# Mutating a nanobody against a Dellaglioa tRNA-binding domain

The target was a tRNA-binding domain-containing protein from Dellaglioa, possibly a single domain of it. The binder was a 126-residue nanobody.

Target sequence: MLISSYNLKNVGDTLMVVLREDVEQQSSELKNNVVRIFDGKSNMTLGFNFLKISEALPNLIGNGQVFLTENQVEKLNELIASAGFDDKLVLDEDPKFVVGYVAESTEHPDSDHLHVTKIQVNNNEMLDIVCGAPNIEQGQLVVVAKVGAMMPTGAIIWPGKLRGIESYGMVSSAQELGIPNAPTAHGILVLDDKTNHVGDAFDFEKVARLFA

Starting nanobody: EVQLVESGGGLVQAGDSLRLSCTASGRIDDSYAMAWFRQAPGKEREFVSVIRWVDGFTDYADSVRGRFSISADSAKNTVYLQMNSLKPEDTAVYYCAVGLSSYSPIYRRRGWYQHWGQGTQVTVSS

Structure prediction before any mutation:
């Protein structure tokens, strides 16, 4: 997992990389222009901030989330190693917003508003996801934000628990996906099965044109 | 832009009840949810409760479920947190927040919410 953001105008010349969820006791260590962020208890690396990154990646452009190339990740690993850190970043090309098939949907034992679902995504993976949308139903094609997805709000999807049941993703509404002119009512976005296939990377521009 | 004002905090004894209020300065429509978070000394801000405007759905952190109740008065743009059977562990600054409604557990995450109040202190003595 490798979640990257860069916003020169509004944040400054720092590339922020998130590898793991924040923890209660975090520490940081600056060596050269590389800030390592880590769990103070376990010493597990949570992420990096690369200061003055335009000196090493002069073509980096962004106003929020950015998607690094293999060459850019190799350059970041050179910076990490030169700073004396042992970590090695791995490029993550797994799509985080995908078309999912709702294989199972059952009522949550402790709520009449929640459903416990099993949703097939890319690579034949089955995800357990808790969903509170009134329109969730077995047999639908839906938009899944997988663990590691960054929502339009900037929020990152992490594993969660809802009333004792684990949830490993988010079934998204059109509004949550930031789709312009999307309706404000009625739950999750359901995709038609003629132009959408299980495991496809979700196409934000295609769906935005439907509401235009 | 939305401004949020919390009130109703104070010092109480264990077992007492307290009611918090949070009023929004702008109209909150069906696309939004209002939440309570709290921050105890030395801890991260944690989820307490949420209410969605569109359907009145509520949820609670396990640590407060059955003791706390969230409600809304949409005519007043106000959300309430009724806190019963208070414990010393409930001592914290309580924050009101507004963000988009969600049908997923992401509404429990502080990073989901874009607008926050200044907080109100609740202290529970034994």
């Amino acid at each position: 997992m490798l979640i990257s953001s860069y916003n020169l105008k509004n944040v400054g010349d720092t590339l922020m990389v998130v590898l793991r969820e924040d923890v209660e006791q975090q520490s940081s260590e600056l060596k050269n222009n590389v800030v390592r962020i880590f769990d103070g208890k376990s010493n597990m690396t949570l992420g990096f901030n690369f200061l003055k990154i335009s000196e090493a990646l002069p073509n980096l452009i962004g106003n929020g989330q950015v998607f690094l190339t293999e060459n850019q990740v190799e350059k970041l690993n050179e910076l990490i190693a030169s700073a004396g850190f042992d970590d090695k970043l791995v490029l993550d090309e797994d799509p985080k917003f995908v078309v999912g098939y709702v294989a199972e949907s059952t009522e949550h034992p402790d709520s009449d508003h929640l459903h416990v679902t099993k949703i097939q995504v890319n690579n034949n993976e089955m995800l357990d996801i808790v969903c509170g949308a009134p329109n969730i139903e077995q047999g639908q094609l839906v938009v899944v934000a997988k663990v590691g997805a960054m929502m339009p709000t900037g929020a990152i999807i992490w594993p969660g628990k809802l009333r004792g049941i684990e949830s490993y993703g988010m079934v998204s509404s059109a509004q949550e996906l930031g789709i312009p002119n999307a309706p404000t009512a009625h739950g999750i976005l359901v995709l038609d099965d003629k132009t959408n296939h299980v495991g496809d990377a979700f196409d934000f521009e295609k769906v935005a044109r439907l509401f235009a | 832009e939305v401004q949020l004002v919390e009130s109703g905090g104070g010092l109480v004894q264990a077992g007492d009840s307290l009611r918090l209020s949070c009023t929004a300065s702008g109209r909150i429509d069906d696309s939004y949810a209002m939440a309570w978070f709290r921050q105890a000394p030395g801890k991260e801000r944690e989820f307490v409760s949420v209410i969605r405007w569109v359907d009145g759905f509520t949820d609670y952190a396990d640590s407060v479920r059955g003791r706390f109740s969230i409600s809304a008065d949409s005519a007043k743009n106000t959300v309430y947190l009724q806190m019963n059977s208070l414990k010393p562990e409930d001592t914290a600054v309580y924050y009101c927040a507004v963000g988009l409604s969600s049908y997923s557990p992401i509404y429990r995450r502080r990073g989901w919410y874009q607008h926050w109040g200044q907080g109100t202190q609740v202290t529970v003595s034994s």

The target site consisted largely of loops, including G132 to P134 and H186 to I188. Strands contributed residues such as M151, A155 and L162, and a helix supplied Q175 and E176. The starting nanobody met this surface mainly through CDR3, with additional contacts from CDR2 and the framework.

All structures and changes in binding described here were predicted, not measured. Each candidate carried one binder mutation and was compared with the working design, the best sequence up to that point. Numbering runs sequentially along each chain and follows no antibody scheme.

## V54I

V54I tightened the nanobody's predicted hold on the target. In CDR2, valine had made no consistent contact, whereas isoleucine packed against target H186. The extra carbon probably let a similarly branched side chain reach the histidine ring. V54I entered the working design.

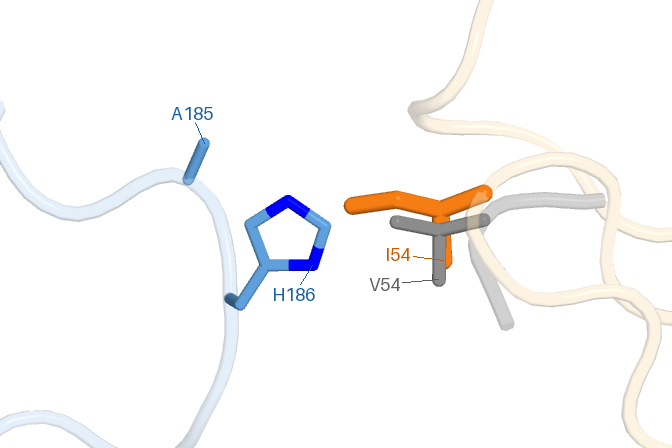
V54I near target A185 and H186, with the old side chain in gray, the new one in orange and target residues in blue. The close-ups each come from a single predicted structure, whose polar contacts are dashed; the text follows the consensus of the predictions, so the two can differ.

## I106L

With I106L, the modelled interaction was essentially undisturbed. Leucine kept this CDR3 position's contact with target M170 and added one with I157. Elsewhere, binder D62 formed a salt bridge with target R163 and binder L100 met target T153, while binder E44 came near the like-charged target E24. The added contacts brought no net advantage, and I106 stayed.

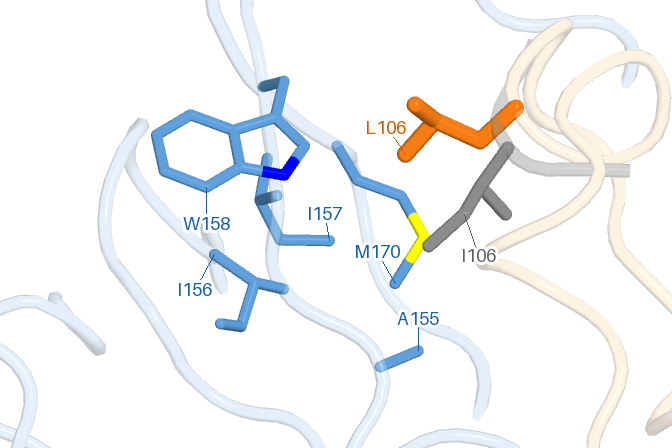
I106L beside target A155, I156, I157, W158 and M170.

## S102K

Given S102K, the model expected greatly diminished binding. Serine in CDR3 had formed a hydrogen bond with target E176, and the lysine candidate could not be placed reliably on the target. Although lysine complements glutamate in charge, its long side chain may not have fitted. S102 was retained.

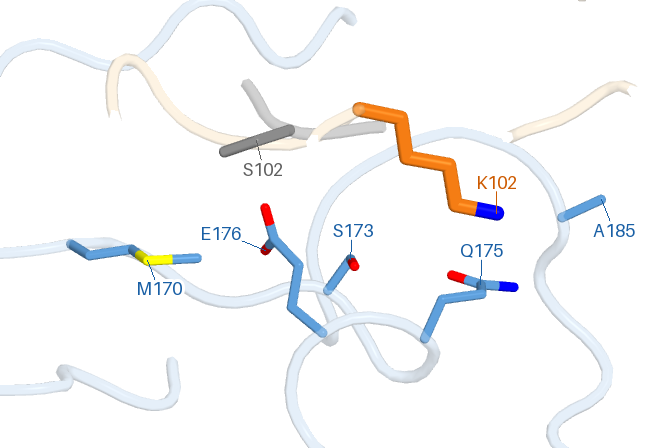
S102K overlaid on the earlier design's pose, near target M170, Q175 and E176.

## Y103V

Y103V severely impaired predicted binding. This CDR3 tyrosine had rested against target G132, A133, P134 and G187, with a main-chain hydrogen bond to G132 and another hydrogen bond to the backbone of G187. Valine yielded no dependable complex, plausibly because it lacked both the ring and the reach to cover these loops. Tyrosine stayed.

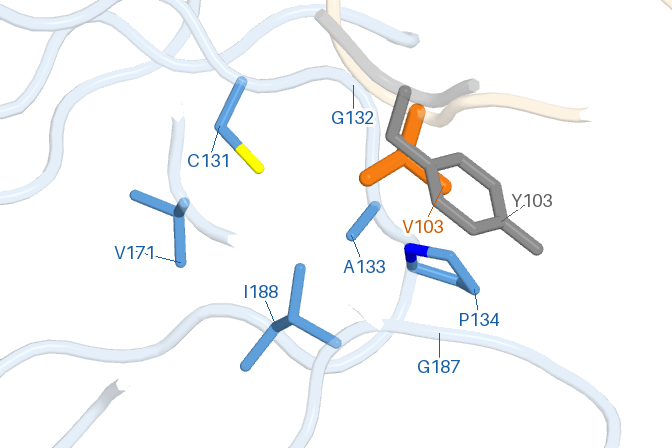
Y103V overlaid on the earlier design's pose, near target G132, A133, P134 and G187.

## Y107G

Computed binding under Y107G was much poorer. The tyrosine, also in CDR3, had lain against target L162; with glycine, the binding mode became uncertain. Removing the side chain took away a hydrophobic surface and may also have made the loop too flexible. The mutation was discarded.

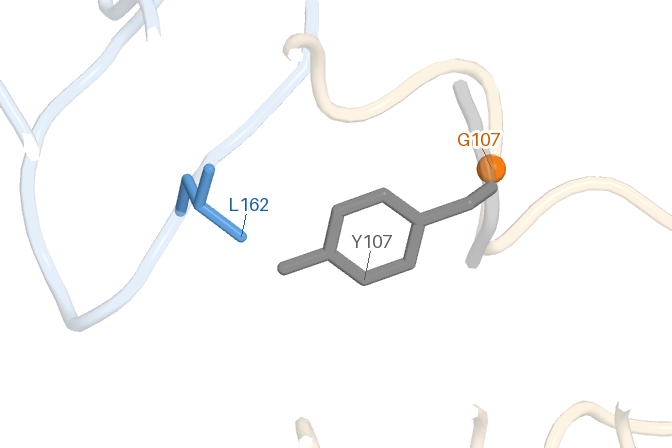
Y107G beside target L162.

## G111S

The G111S candidate was predicted to bind more strongly than the working design. Glycine and serine alike only grazed target A155, so the contacts did not explain the gain. Serine may have restricted the motion of CDR3. G111S was carried forward alongside V54I.

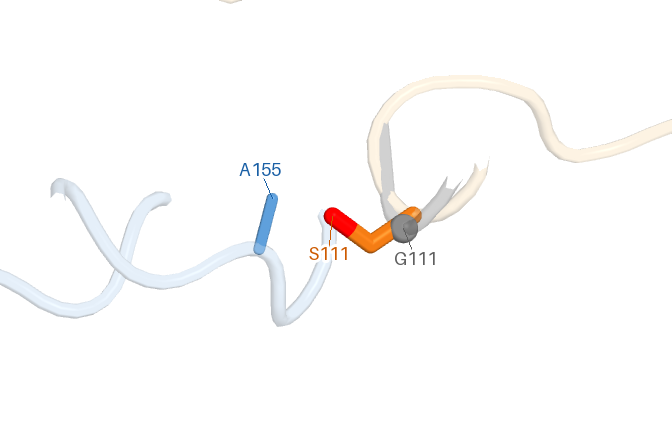
G111S beside target A155.

## Y103R

Y103R left the modelled hold on the target far looser. Tyrosine's packing and hydrogen bonds around target G132 and G187 gave way to an unresolved binding mode. Arginine had ample length, but a flexible, charged side chain was probably a poor substitute for an aromatic ring on this surface. It was not adopted.

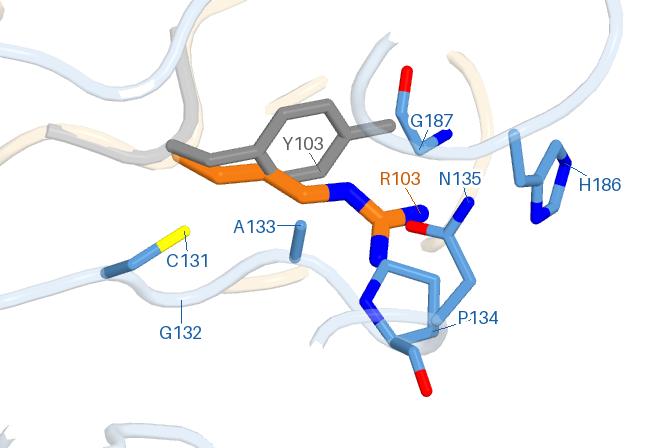
Y103R overlaid on the earlier design's pose, near target G132, P134, H186 and G187.

## D55Y

D55Y badly undermined the predicted interaction. The CDR2 aspartate had only brushed target H186. Tyrosine packed against target P134, but the nanobody shifted, and binder F57 and R108 lost their respective contacts with target H113 and L162. Accommodating the bulky ring seemed to cost more than its new contact returned, and D55 remained.

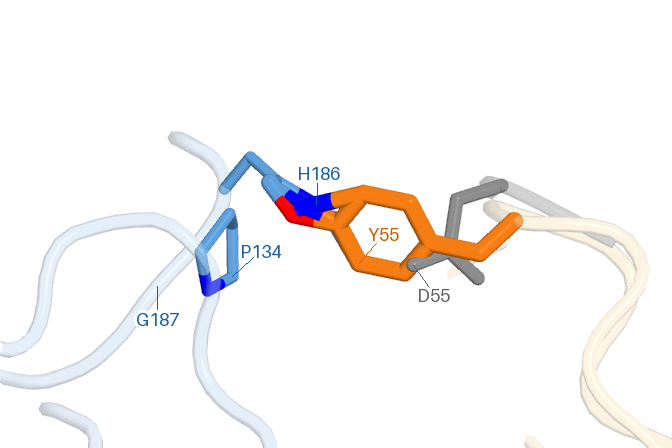
D55Y near target P134, H186 and G187.

## Y103M

For Y103M, the model anticipated a steep decline in binding. No trustworthy arrangement replaced the one in which tyrosine had covered target G132 to P134 and bonded to G187. Methionine is hydrophobic and adaptable but has neither a flat ring nor a hydroxyl, which suggested that hydrophobicity alone was insufficient. The working design was unchanged.

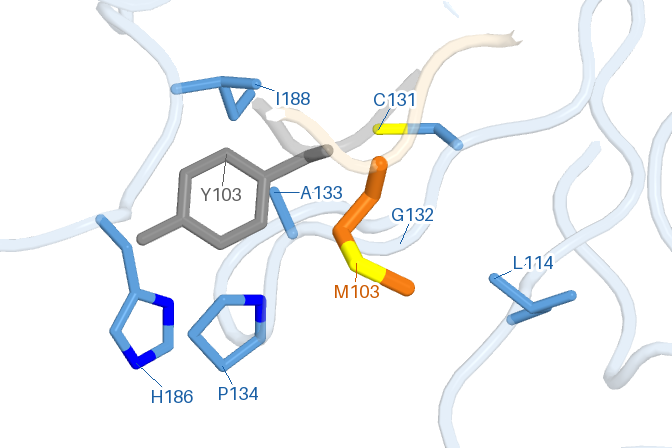
Y103M near target G132, A133, P134, H186 and I188.

## S102N

Introducing S102N greatly impaired modelled binding. Asparagine preserved the hydrogen bond to target E176, but binder I106 lost its contact with target M170. The larger amide may have disturbed the neighbouring part of CDR3, so keeping the hydrogen bond was not enough. Serine was kept.

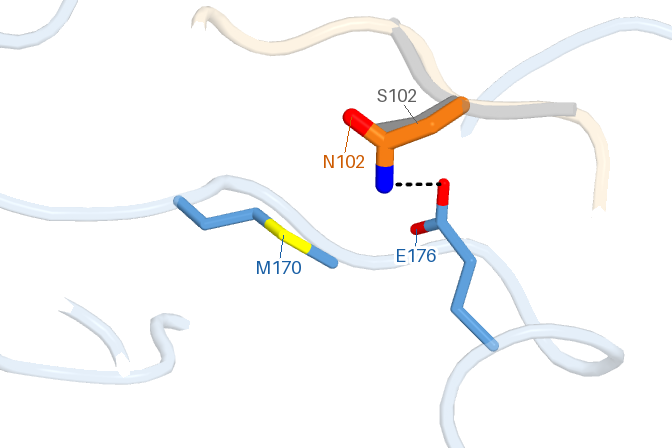
S102N beside target M170 and E176.

## S31I

Predicted binding fell sharply under S31I. This CDR1 serine had no persistent contact with the target, yet the isoleucine candidate had no well-defined placement. The contacts offered no explanation, although a bulkier, nonpolar residue could have altered the loop's shape. The mutation was dropped.

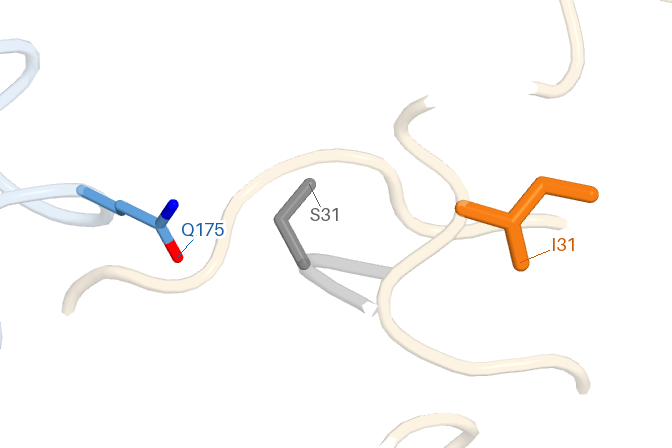
S31I overlaid on the earlier design's pose, near target Q175.

## R108L

For the R108L candidate, computed binding was stronger than that of the working design. Arginine in CDR3 had packed against target L162, while leucine only skimmed K161 and L162. However, binder Y103 gained both packing and a hydrogen bond with target H186. The benefit may have come from this adjustment, or from removing a positive charge near target K161. R108L joined V54I and G111S.

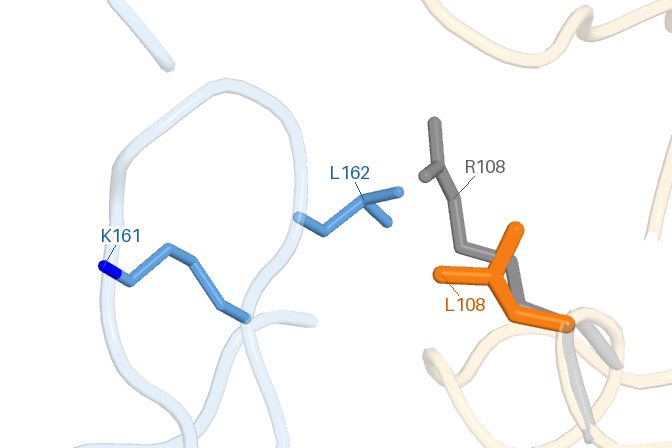
R108L beside target K161 and L162.

## S102V

S102V loosened the predicted hold on the target. Valine traded serine's hydrogen bond to target E176 for packing against M170 and E176, and the nanobody moved. Binder D30 formed a hydrogen bond with target Q175, and binder Y60 and D62 engaged target R163. Meanwhile, binder I54 and D55 left target H186, and binder Y103 lost its main-chain bond to target G132.

Together with the lysine and asparagine results, this suggested that the position needed a side chain both small and polar. S102 stayed.

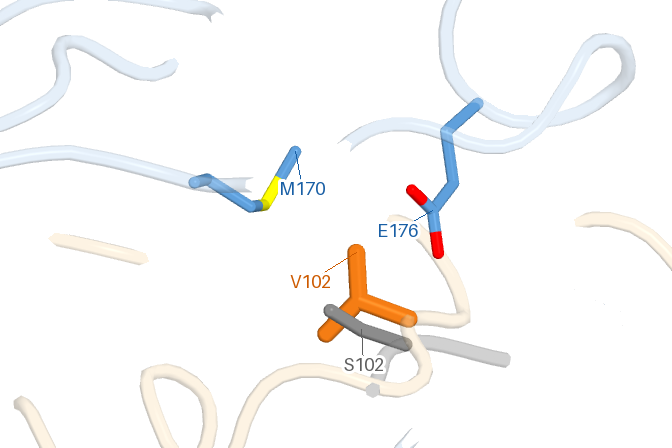
S102V beside target M170 and E176.

## D55S

D55S weakened the modelled interaction. In the working design, aspartate now packed against target H186, whereas serine made no lasting contact. Binder Y103 also lost its packing and hydrogen bond with H186, and a new contact between binder E44 and target E24 did not compensate. With both larger and smaller replacements faring worse, aspartate's size or charge appeared suited to the histidine's surroundings. It was retained.

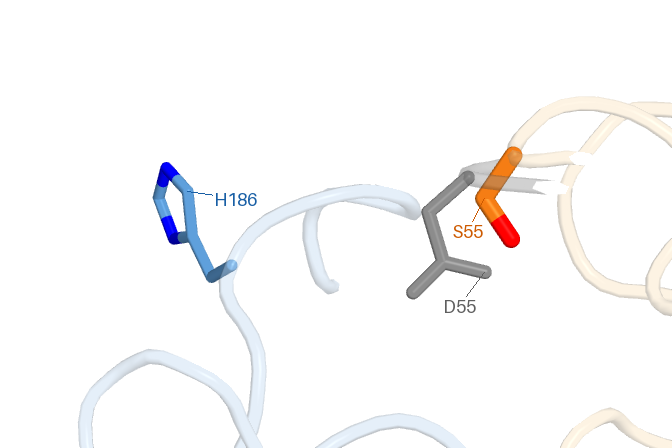
D55S beside target H186.

## Y103H

Given Y103H, much weaker binding was expected. Histidine kept the main-chain bond to target G132, added another bond to that backbone, and still packed against G132 and A133. It lost tyrosine's contacts with target P134, H186 and G187, and binder D55 also parted from H186. The smaller ring apparently could not span both target loops, and it was rejected.

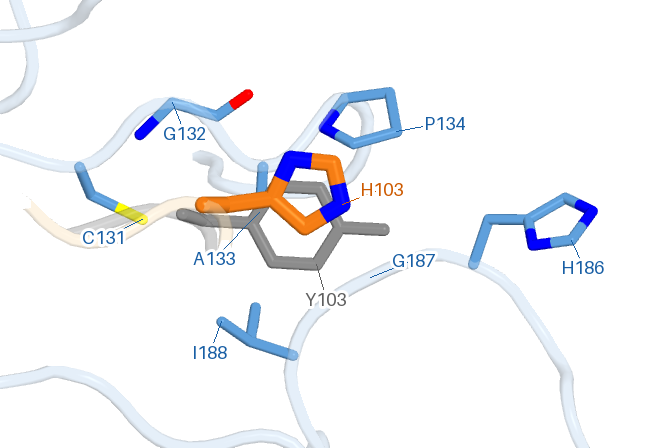
Y103H near target G132, A133, P134, H186 and G187.

## Y103F

Y103F impaired predicted binding, though by a smaller margin than the other replacements at this position had. Phenylalanine preserved the main-chain bond to target G132 and all of the packing, but lost the hydrogen bonds to H186 and G187. Binder D55 left target H186, and binder Q114 exchanged packing on target T153 for a hydrogen bond to its backbone. The comparison suggested that the ring provided the fit and the hydroxyl added further grip. Y103 remained.

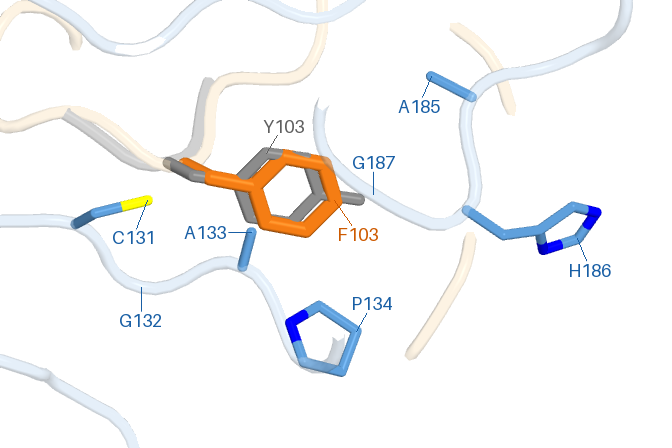
Y103F near target G132, A133, P134, H186 and G187.

## The resulting design

The best design combined V54I/G111S/R108L. It was predicted to bind far better than the starting nanobody, and its interface was modelled with confidence.

Final nanobody: EVQLVESGGGLVQAGDSLRLSCTASGRIDDSYAMAWFRQAPGKEREFVSVIRWIDGFTDYADSVRGRFSISADSAKNTVYLQMNSLKPEDTAVYYCAVGLSSYSPIYLRRSWYQHWGQGTQVTVSS

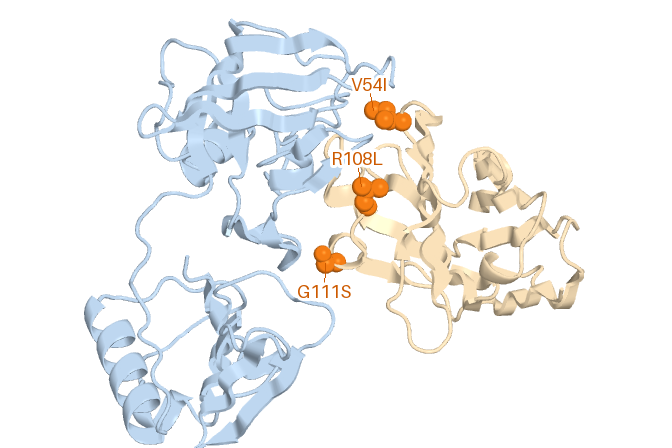
The whole final complex, with the target in pale blue, the binder in pale orange and side chains that differ from the start as orange spheres.

## What the predictions favor at this site

The predictions favored a CDR3 centred on binder Y103, with an aromatic ring spanning target G132 to P134 and the H186 loop, and a hydroxyl available for hydrogen bonding. Beside it, they favored a small polar serine at binder position 102, facing target E176. Target H186 was also best served by isoleucine at binder position 54 and aspartate at 55.

Hydrophobic side chains suited target M170 and L162: isoleucine or leucine at binder position 106, and tyrosine over glycine at 107. Serine at 111 and leucine at 108 were preferred despite little direct contact. Binder D59 and R109 formed salt bridges with target R163 and E21, respectively, and binder W112 packed against target M151, A155 and E176, but these binder positions were never varied.

The predictions argued against replacing binder Y103, enlarging S102, making D55 bulkier or smaller, stripping the side chain from Y107, or placing isoleucine at 31. New contacts alone were a poor guide, especially when they came with a shifted nanobody and the loss of existing ones.